Biochemist: The target is an acyl-CoA thioesterase from Holophagaceae: MTPPLTAVVTLEVPFHDVDSMGIVWHGHYLKYFEIARTALLRRVGMDLAEMNASGCVWPVVTCDVKYLRPLRYGQVFRVEATLQDYDCRLKIAYAISDPASGERLTRATTVQFPVDATTGETRYETPAGLVEAIERARA

The starting minibinder is: DLRVVINFMDNTIRLHVGDSPEKKKLAEENGFYFDEDENAWIREDEDGNFFSFFDYYFFYLLLKQ

Predicted starting complex, target first:
Amino acid sequence: MTPPLTAVVTLEVPFHDVDSMGIVWHGHYLKYFEIARTALLRRVGMDLAEMNASGCVWPVVTCDVKYLRPLRYGQVFRVEATLQDYDCRLKIAYAISDPASGERLTRATTVQFPVDATTGETRYETPAGLVEAIERARA
Amino acid sequence: DLRVVINFMDNTIRLHVGDSPEKKKLAEENGFYFDEDENAWIREDEDGNFFSFFDYYFFYLLLKQ
């Protein structure tokens, strides 16, 4: 059994991400997920620039977030990104937790589809080069 | 807790707020309609201004309770 590919980053809530109530606005979470996703794809040797060079762009088509506890100014948090599916899409799961207590704070999933950069049409298969790179990183 | 699903292909936001009457009222007051099959409050924004609906005060009220 090959475990799914995972990457982890540890972040601190920046001052500019919080409102007057001291909590992080929900939209900033997408930025935190993107940082973890970038770390995940770099383990494969594929970041956004390299994926775009393949002739495909990878827009996020859905973002599903369950907010359990808010993030607050100065809070240090762990973001784990796990690649769940890469057959005809990239499905990535995210977990935000308190690194000291292990308490789960947020769960999320993003789905990205491969779109031909020239025609704008959705492709039905993940490019073979990316699949090979993912399989190599999982081995 | 609060679950939010954003679909960028059809520009919809879905809120799952559970059984809280206060959160249900907040969703309705902010232009969401309830879809019984999905058990979710749904809003479409053709301009793609998802985050203008989720200003800090609205988000705070949803998370507060």

Structural biologist: Every structure and binding verdict here is computed, not measured.

Biochemist: Binder Phe54 touches target His26, and binder Leu63 touches target Tyr67. Would binding be better or worse after changing phenylalanine 54 to leucine and leucine 63 to phenylalanine?

Structural biologist: Better, by prediction, so this mutant becomes the parent. Leu54 keeps His26 and adds a backbone hydrogen bond to target Trp25. Phe63 spreads across target Ile23, Tyr67, Leu68, Arg69 and Pro70. That broader packing may help, though either change could be responsible.

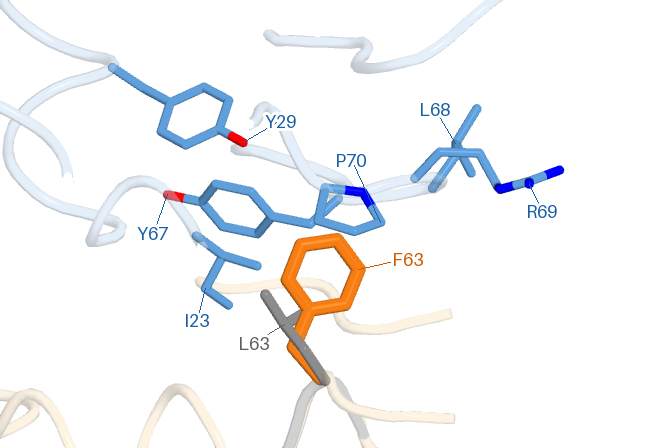
Leucine 63 (gray) to phenylalanine (orange), with target residues including Ile23, Tyr67 and Pro70 (blue). Only one of the repeated predictions is pictured each time, with dashes for its possible hydrogen bonds; the discussion ignores those that don't recur across predictions.

Biochemist: Will valine 5 to leucine, beside target Asp64, and tyrosine 60 to glutamate, against target Met21 and Ile23, let the binder engage more strongly?

Structural biologist: No, less strongly in the model. Those contacts persist, but Glu60 sits near target Asp19, and the negative charges probably repel.

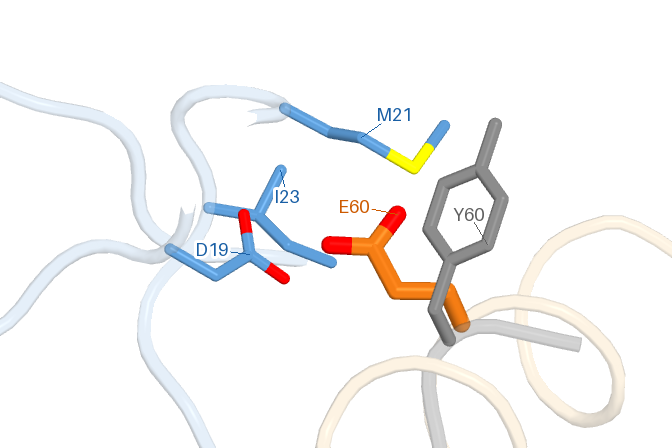
Tyrosine 60 to glutamate, with target Asp19, Met21 and Ile23.

Biochemist: Binder Leu2 pairs backbones with target Tyr67, while binder Phe59 meets target Ile23, Trp25, His26 and Tyr67. Are leucine 2 to proline and phenylalanine 59 to methionine worth adopting?

Structural biologist: No, predicted binding declines sharply, and the binder cannot be placed reliably. Proline lacks an amide hydrogen and may disrupt strand pairing; losing the ring could also hurt.

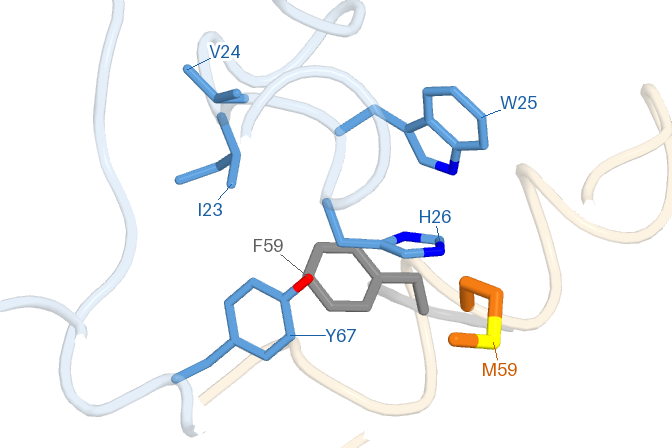
Phenylalanine 59 to methionine, with target Ile23, Trp25, His26 and Tyr67.

Biochemist: Binder Val4 and Ile6 pair with the target backbone at Val65 and Cys63. Is valine 4 to lysine with isoleucine 6 to serine beneficial, detrimental or neutral?

Structural biologist: Severely detrimental, the prediction says. No trustworthy arrangement emerges, so I can only suspect that these positions need nonpolar side chains.

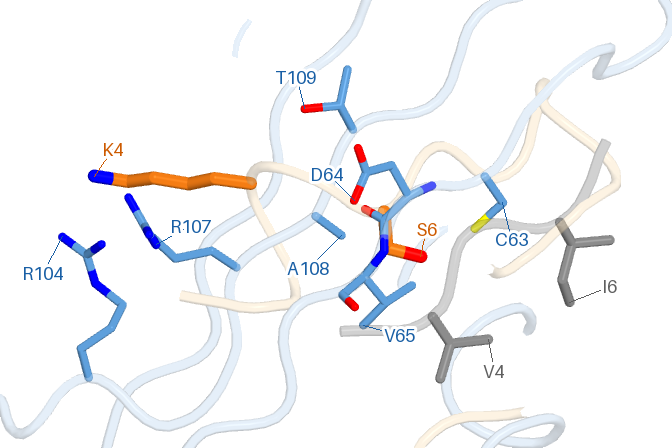
Valine 4 to lysine and isoleucine 6 to serine, overlaid on the parent's pose, with target Cys63, Asp64 and Val65.

Biochemist: Binder Tyr56 rests against target Asp19 and Trp25. Which way does tyrosine 56 to proline push binding?

Structural biologist: Upward in the model, giving a new parent. Pro56 still contacts Trp25. Proline often suits the start of a helix, so it may steady this one.

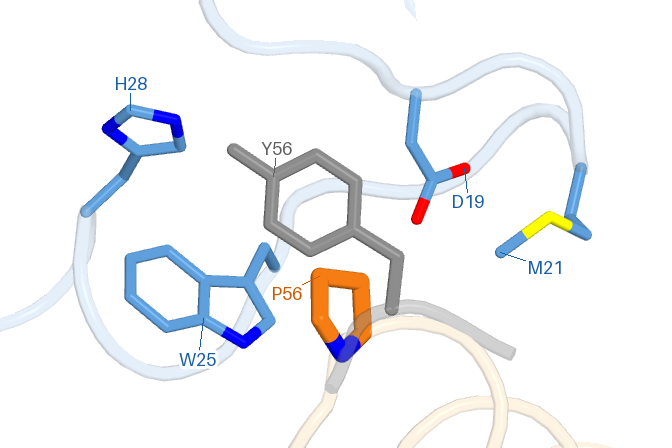
Tyrosine 56 to proline, with target Asp19 and Trp25.

Biochemist: Would binding be better or worse after proline 56 to methionine, beside target Trp25, and tyrosine 57 to methionine, against target Met21?

Structural biologist: Worse, as computed. Met56 shifts to target Asp19, Met57 finds no lasting partner, and binder Phe59 loses target Ile23 and Trp25. The helix may sit less snugly.

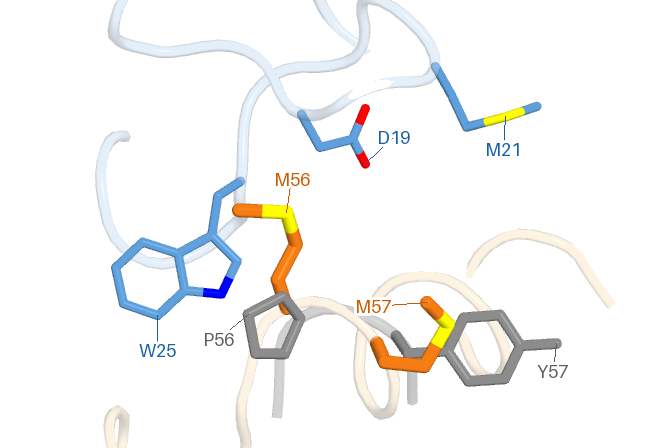
Proline 56 and tyrosine 57 to methionine, with target Asp19, Met21 and Trp25.

Biochemist: Binder Asp1 forms a salt bridge with target Lys66. Will aspartate 1 to methionine, plus tyrosine 57 to glutamate beside target Met21, strengthen engagement?

Structural biologist: Yes, predicted binding strengthens, and both carry forward. Met1 lies against target Lys66 and Leu68, while Glu57 only grazes Met21. Binder Phe51 gains target Leu30 and a backbone hydrogen bond to target His26. These gains may outweigh the lost bridge.

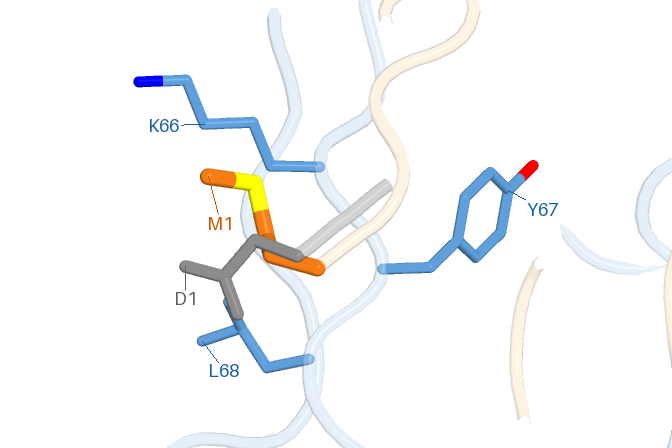
Aspartate 1 to methionine, with target Lys66, Tyr67 and Leu68.

Biochemist: Are phenylalanine 8 to tyrosine, over target Val60 and Val61, and phenylalanine 51 to glutamate, against target His26 and Leu30, worth keeping?

Structural biologist: No, modelled binding declines. Tyr8 preserves its contacts, but Glu51 merely brushes target Trp25, making lost packing there the likelier cause.

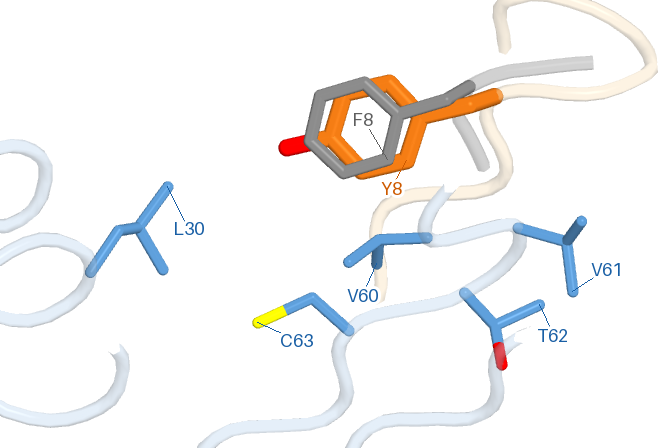
Phenylalanine 8 to tyrosine, with target Val60 and Val61.

Biochemist: How would you label leucine 2 to methionine, against target Tyr67, with phenylalanine 8 to isoleucine, over target Val60 and Val61?

Structural biologist: Strongly detrimental, by prediction. Met2 retains Tyr67, but Ile8 loses Val60, suggesting that a shorter, branched side chain cannot replace the ring.

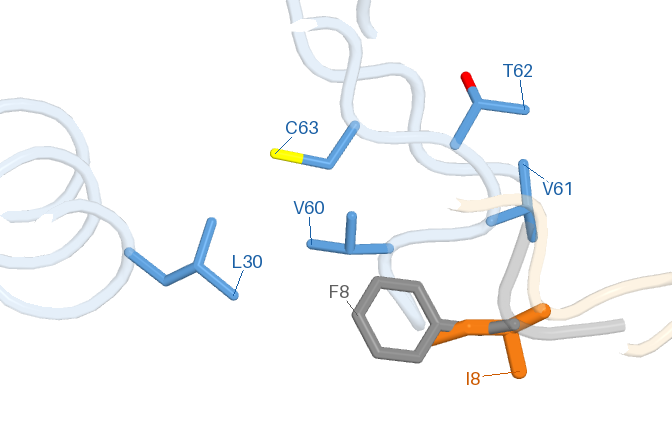
Phenylalanine 8 to isoleucine, with target Val60 and Val61.

Biochemist: Binder Ile6 pairs backbones with target Cys63. In which direction does isoleucine 6 to arginine push binding?

Structural biologist: Steeply downward in the model. Arg6 keeps the pairing and even hydrogen-bonds to target His26, but burying its charge probably costs more than that bond repays.

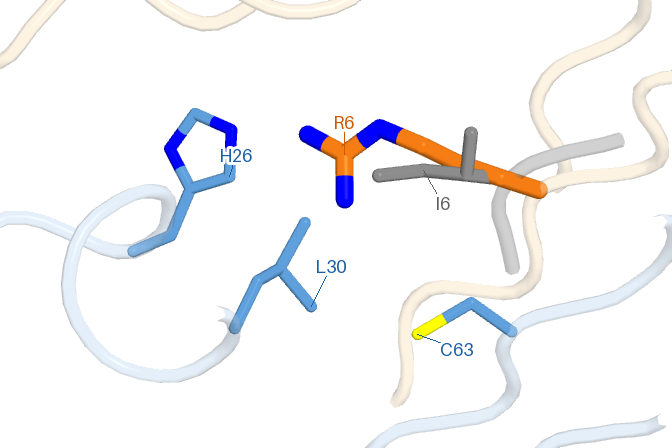
Isoleucine 6 to arginine, with target His26, Leu30 and Cys63.

Biochemist: Is binding better or worse after methionine 1 to glutamate, against target Lys66 and Leu68, and leucine 54 to phenylalanine, where the backbone bonds to target Trp25 and His26?

Structural biologist: Much worse, as predicted. Glu1 loses Lys66 despite their opposite charges, and binder residues 51 and 54 lose their hydrogen bonds to His26. Either site could be responsible.

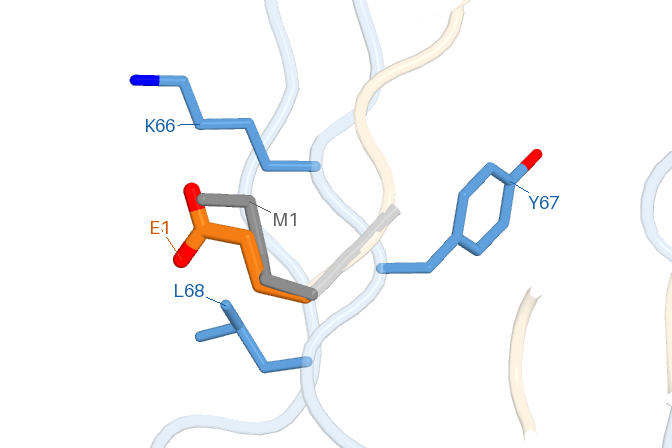
Methionine 1 to glutamate, with target Lys66, Tyr67 and Leu68.

Biochemist: Will methionine 1 to valine, against target Lys66 and Leu68, and phenylalanine 8 to leucine, over target Val60 and Val61, tighten binding?

Structural biologist: No, it is expected to weaken. Val1 keeps its partners, but Leu8 misses Val60, again suggesting that the ring matters. Hydrogen bonds to target His26 also disappear.

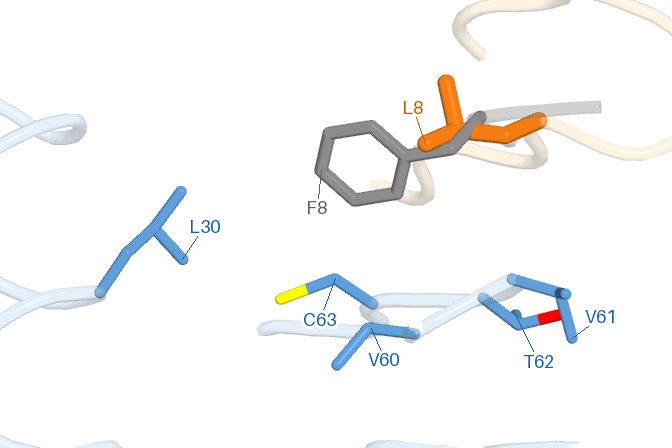
Phenylalanine 8 to leucine, with target Val60 and Val61.

Biochemist: Binder Arg3 forms a salt bridge with target Asp64, and binder Asp55 skims target Trp25. Are arginine 3 to tyrosine and aspartate 55 to leucine worth adopting?

Structural biologist: No, computed binding falls sharply. Tyr3 lies along target Asp64, Val65 and Lys66, while Leu55 remains peripheral. Losing the charge pair is a plausible cause.

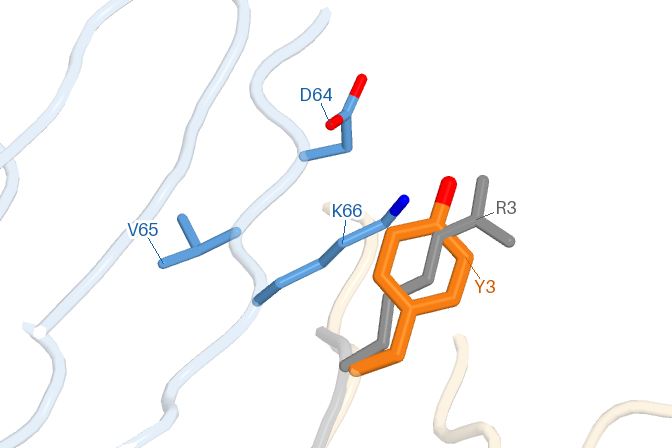
Arginine 3 to tyrosine, with target Asp64, Val65 and Lys66.

Biochemist: Which label fits valine 4 to histidine, beside target Val65 and Tyr67, with phenylalanine 63 to tryptophan, along target Tyr67 through Pro70?

Structural biologist: Highly detrimental in the prediction. His4 hydrogen-bonds to Tyr67, and Trp63 trades target Leu68 for Ile23, while binder Phe59 loses target Ile23 and Trp25. The larger residues may crowd the helix.

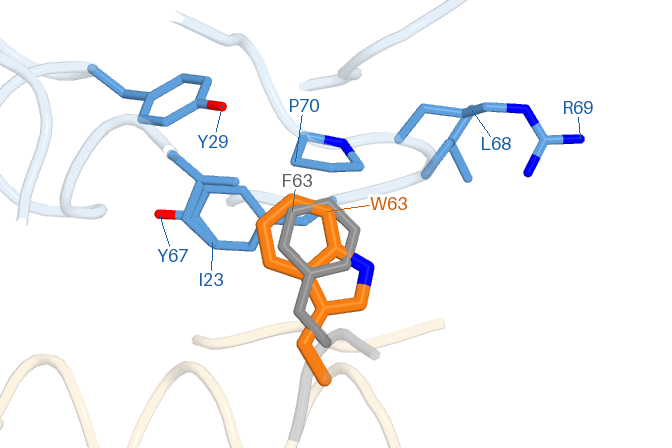
Phenylalanine 63 to tryptophan, with target Ile23, Tyr67 and Pro70.

Biochemist: Where does binding go with leucine 2 to glycine, against target Tyr67, and phenylalanine 59 to isoleucine, among target Ile23, Trp25, His26 and Tyr67?

Structural biologist: Far downward, as modelled. Gly2 retains only backbone pairing, and Ile59 loses Ile23 and Tyr67. The smaller residues probably leave gaps around that tyrosine.

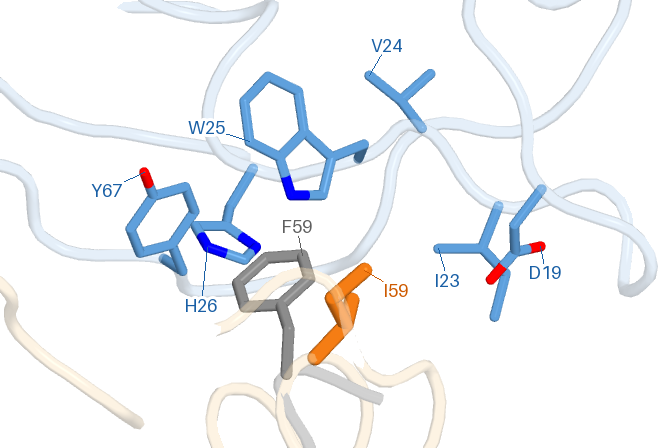
Phenylalanine 59 to isoleucine, with target Ile23, Trp25, His26 and Tyr67.

Biochemist: Binder Asn7 touches target Thr62, while binder Lys64 has no consistent partner. Is binding better or worse after asparagine 7 to aspartate and lysine 64 to leucine?

Structural biologist: Better, by prediction, and this becomes the parent. Asp7 hardly reaches the target, but Leu64 settles against target Ile23 and Pro70, plausibly extending the hydrophobic interface. Neither change is isolated, though.

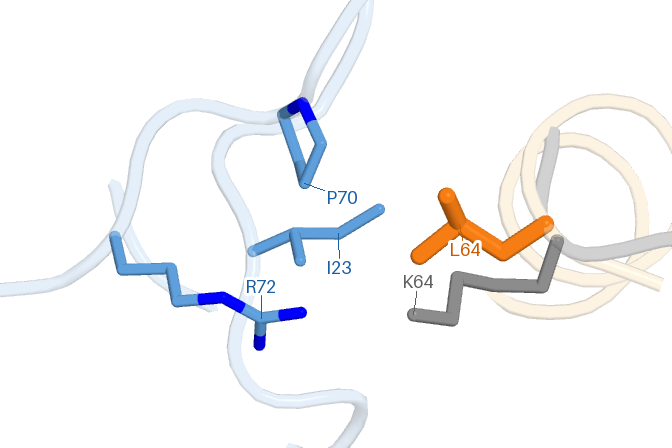
Lysine 64 to leucine, with target Ile23, Pro70 and Arg72.

Biochemist: Will leucine 2 to phenylalanine, against target Tyr67, and methionine 9 to arginine, against target Val61, make the binder engage more strongly?

Structural biologist: No, less strongly in the model. Both keep their partners, but binder Leu64 loses target Ile23 and Pro70. Perhaps the added ring displaces the helix end.

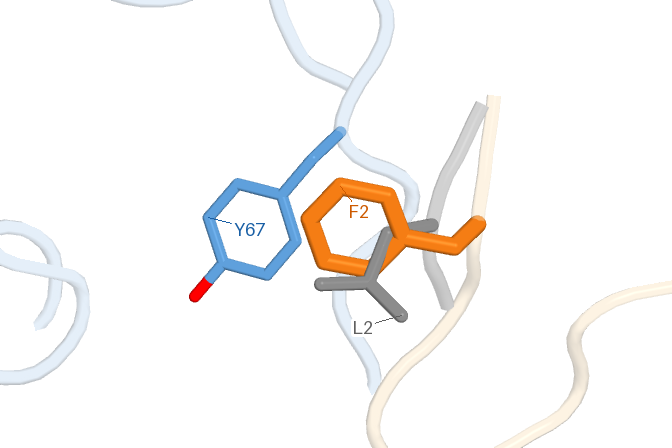
Leucine 2 to phenylalanine, with target Tyr67.

Biochemist: Is phenylalanine 8 to tyrosine alone, over target Val60 and Val61, worth keeping?

Structural biologist: Not especially; predicted binding barely changes, so the parent stays. The contacts persist, suggesting that either ring serves and that glutamate 51 caused the earlier paired decline.

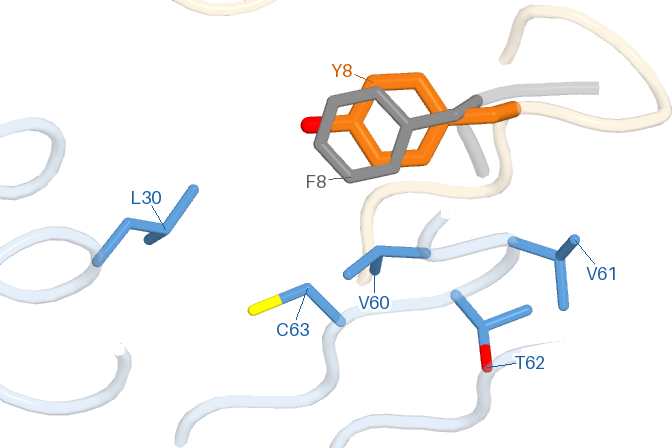
Phenylalanine 8 to tyrosine, with target Leu30, Val60 and Val61.

Biochemist: Is isoleucine 6 to valine, opposite target Cys63, with phenylalanine 63 to tyrosine, along target Tyr67 through Pro70, beneficial, detrimental or neutral?

Structural biologist: Very detrimental, as computed. Both retain their contacts, and Tyr63 adds a hydrogen bond to the backbone of target Arg69. The contacts don't explain so large a drop.

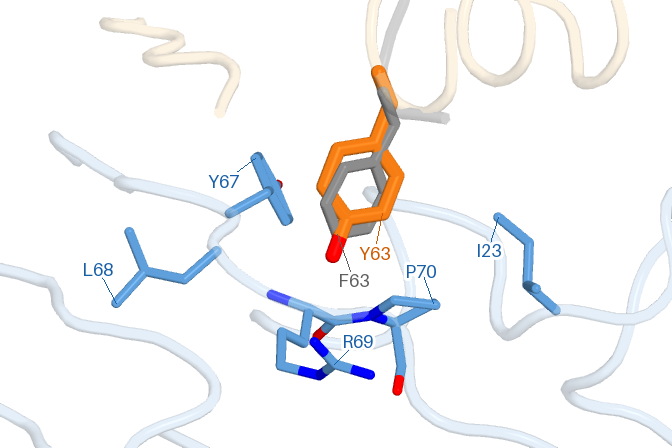
Phenylalanine 63 to tyrosine, with target Tyr67, Arg69 and Pro70.

Biochemist: Which design comes out best?

Structural biologist: The parent carrying Met1, Asp7, Leu54, Pro56, Glu57, Phe63 and Leu64, predicted to bind far better than the start: MLRVVIDFMDNTIRLHVGDSPEKKKLAEENGFYFDEDENAWIREDEDGNFFSFLDPEFFYLLFLQ

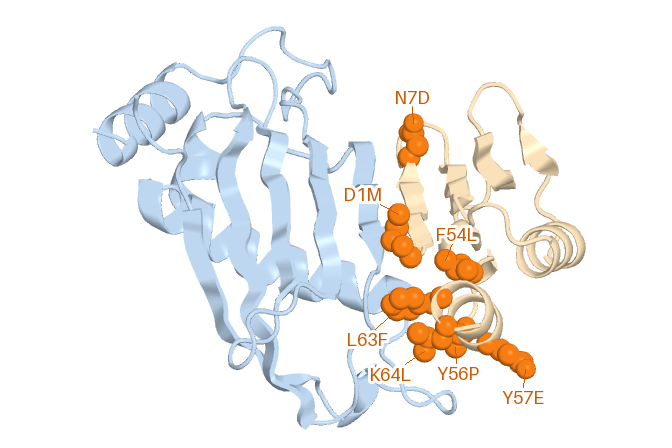
The final complex, with the target pale blue, the binder pale orange and changed side chains as orange spheres.

Biochemist: What does this target want from a binder?

Structural biologist: The predictions favor a strand pairing with the target backbone from Val61 to Tyr67. Along that binder segment, they favor methionine at 1, leucine at 2, arginine at 3 facing target Asp64, nonpolar valine and isoleucine at 4 and 6, and an aromatic ring at 8 reaching target Val60.

They also favor binder Phe51 and Leu54 against target His26, and proline at 56 starting a helix. That helix's Phe59, Tyr60, Phe63 and Leu64 cover the largely hydrophobic surface of target Met21, Ile23, Trp25, Tyr67 and Pro70.

They disfavor arginine at binder position 6. With less certainty, because the changes come in pairs, they also disfavor proline or glycine at 2, polar residues at 4, glutamate at 51 or 60, losing the ring at 8 or 59, and enlarging it at 63. An extra hydrogen bond does not by itself mean better predicted binding.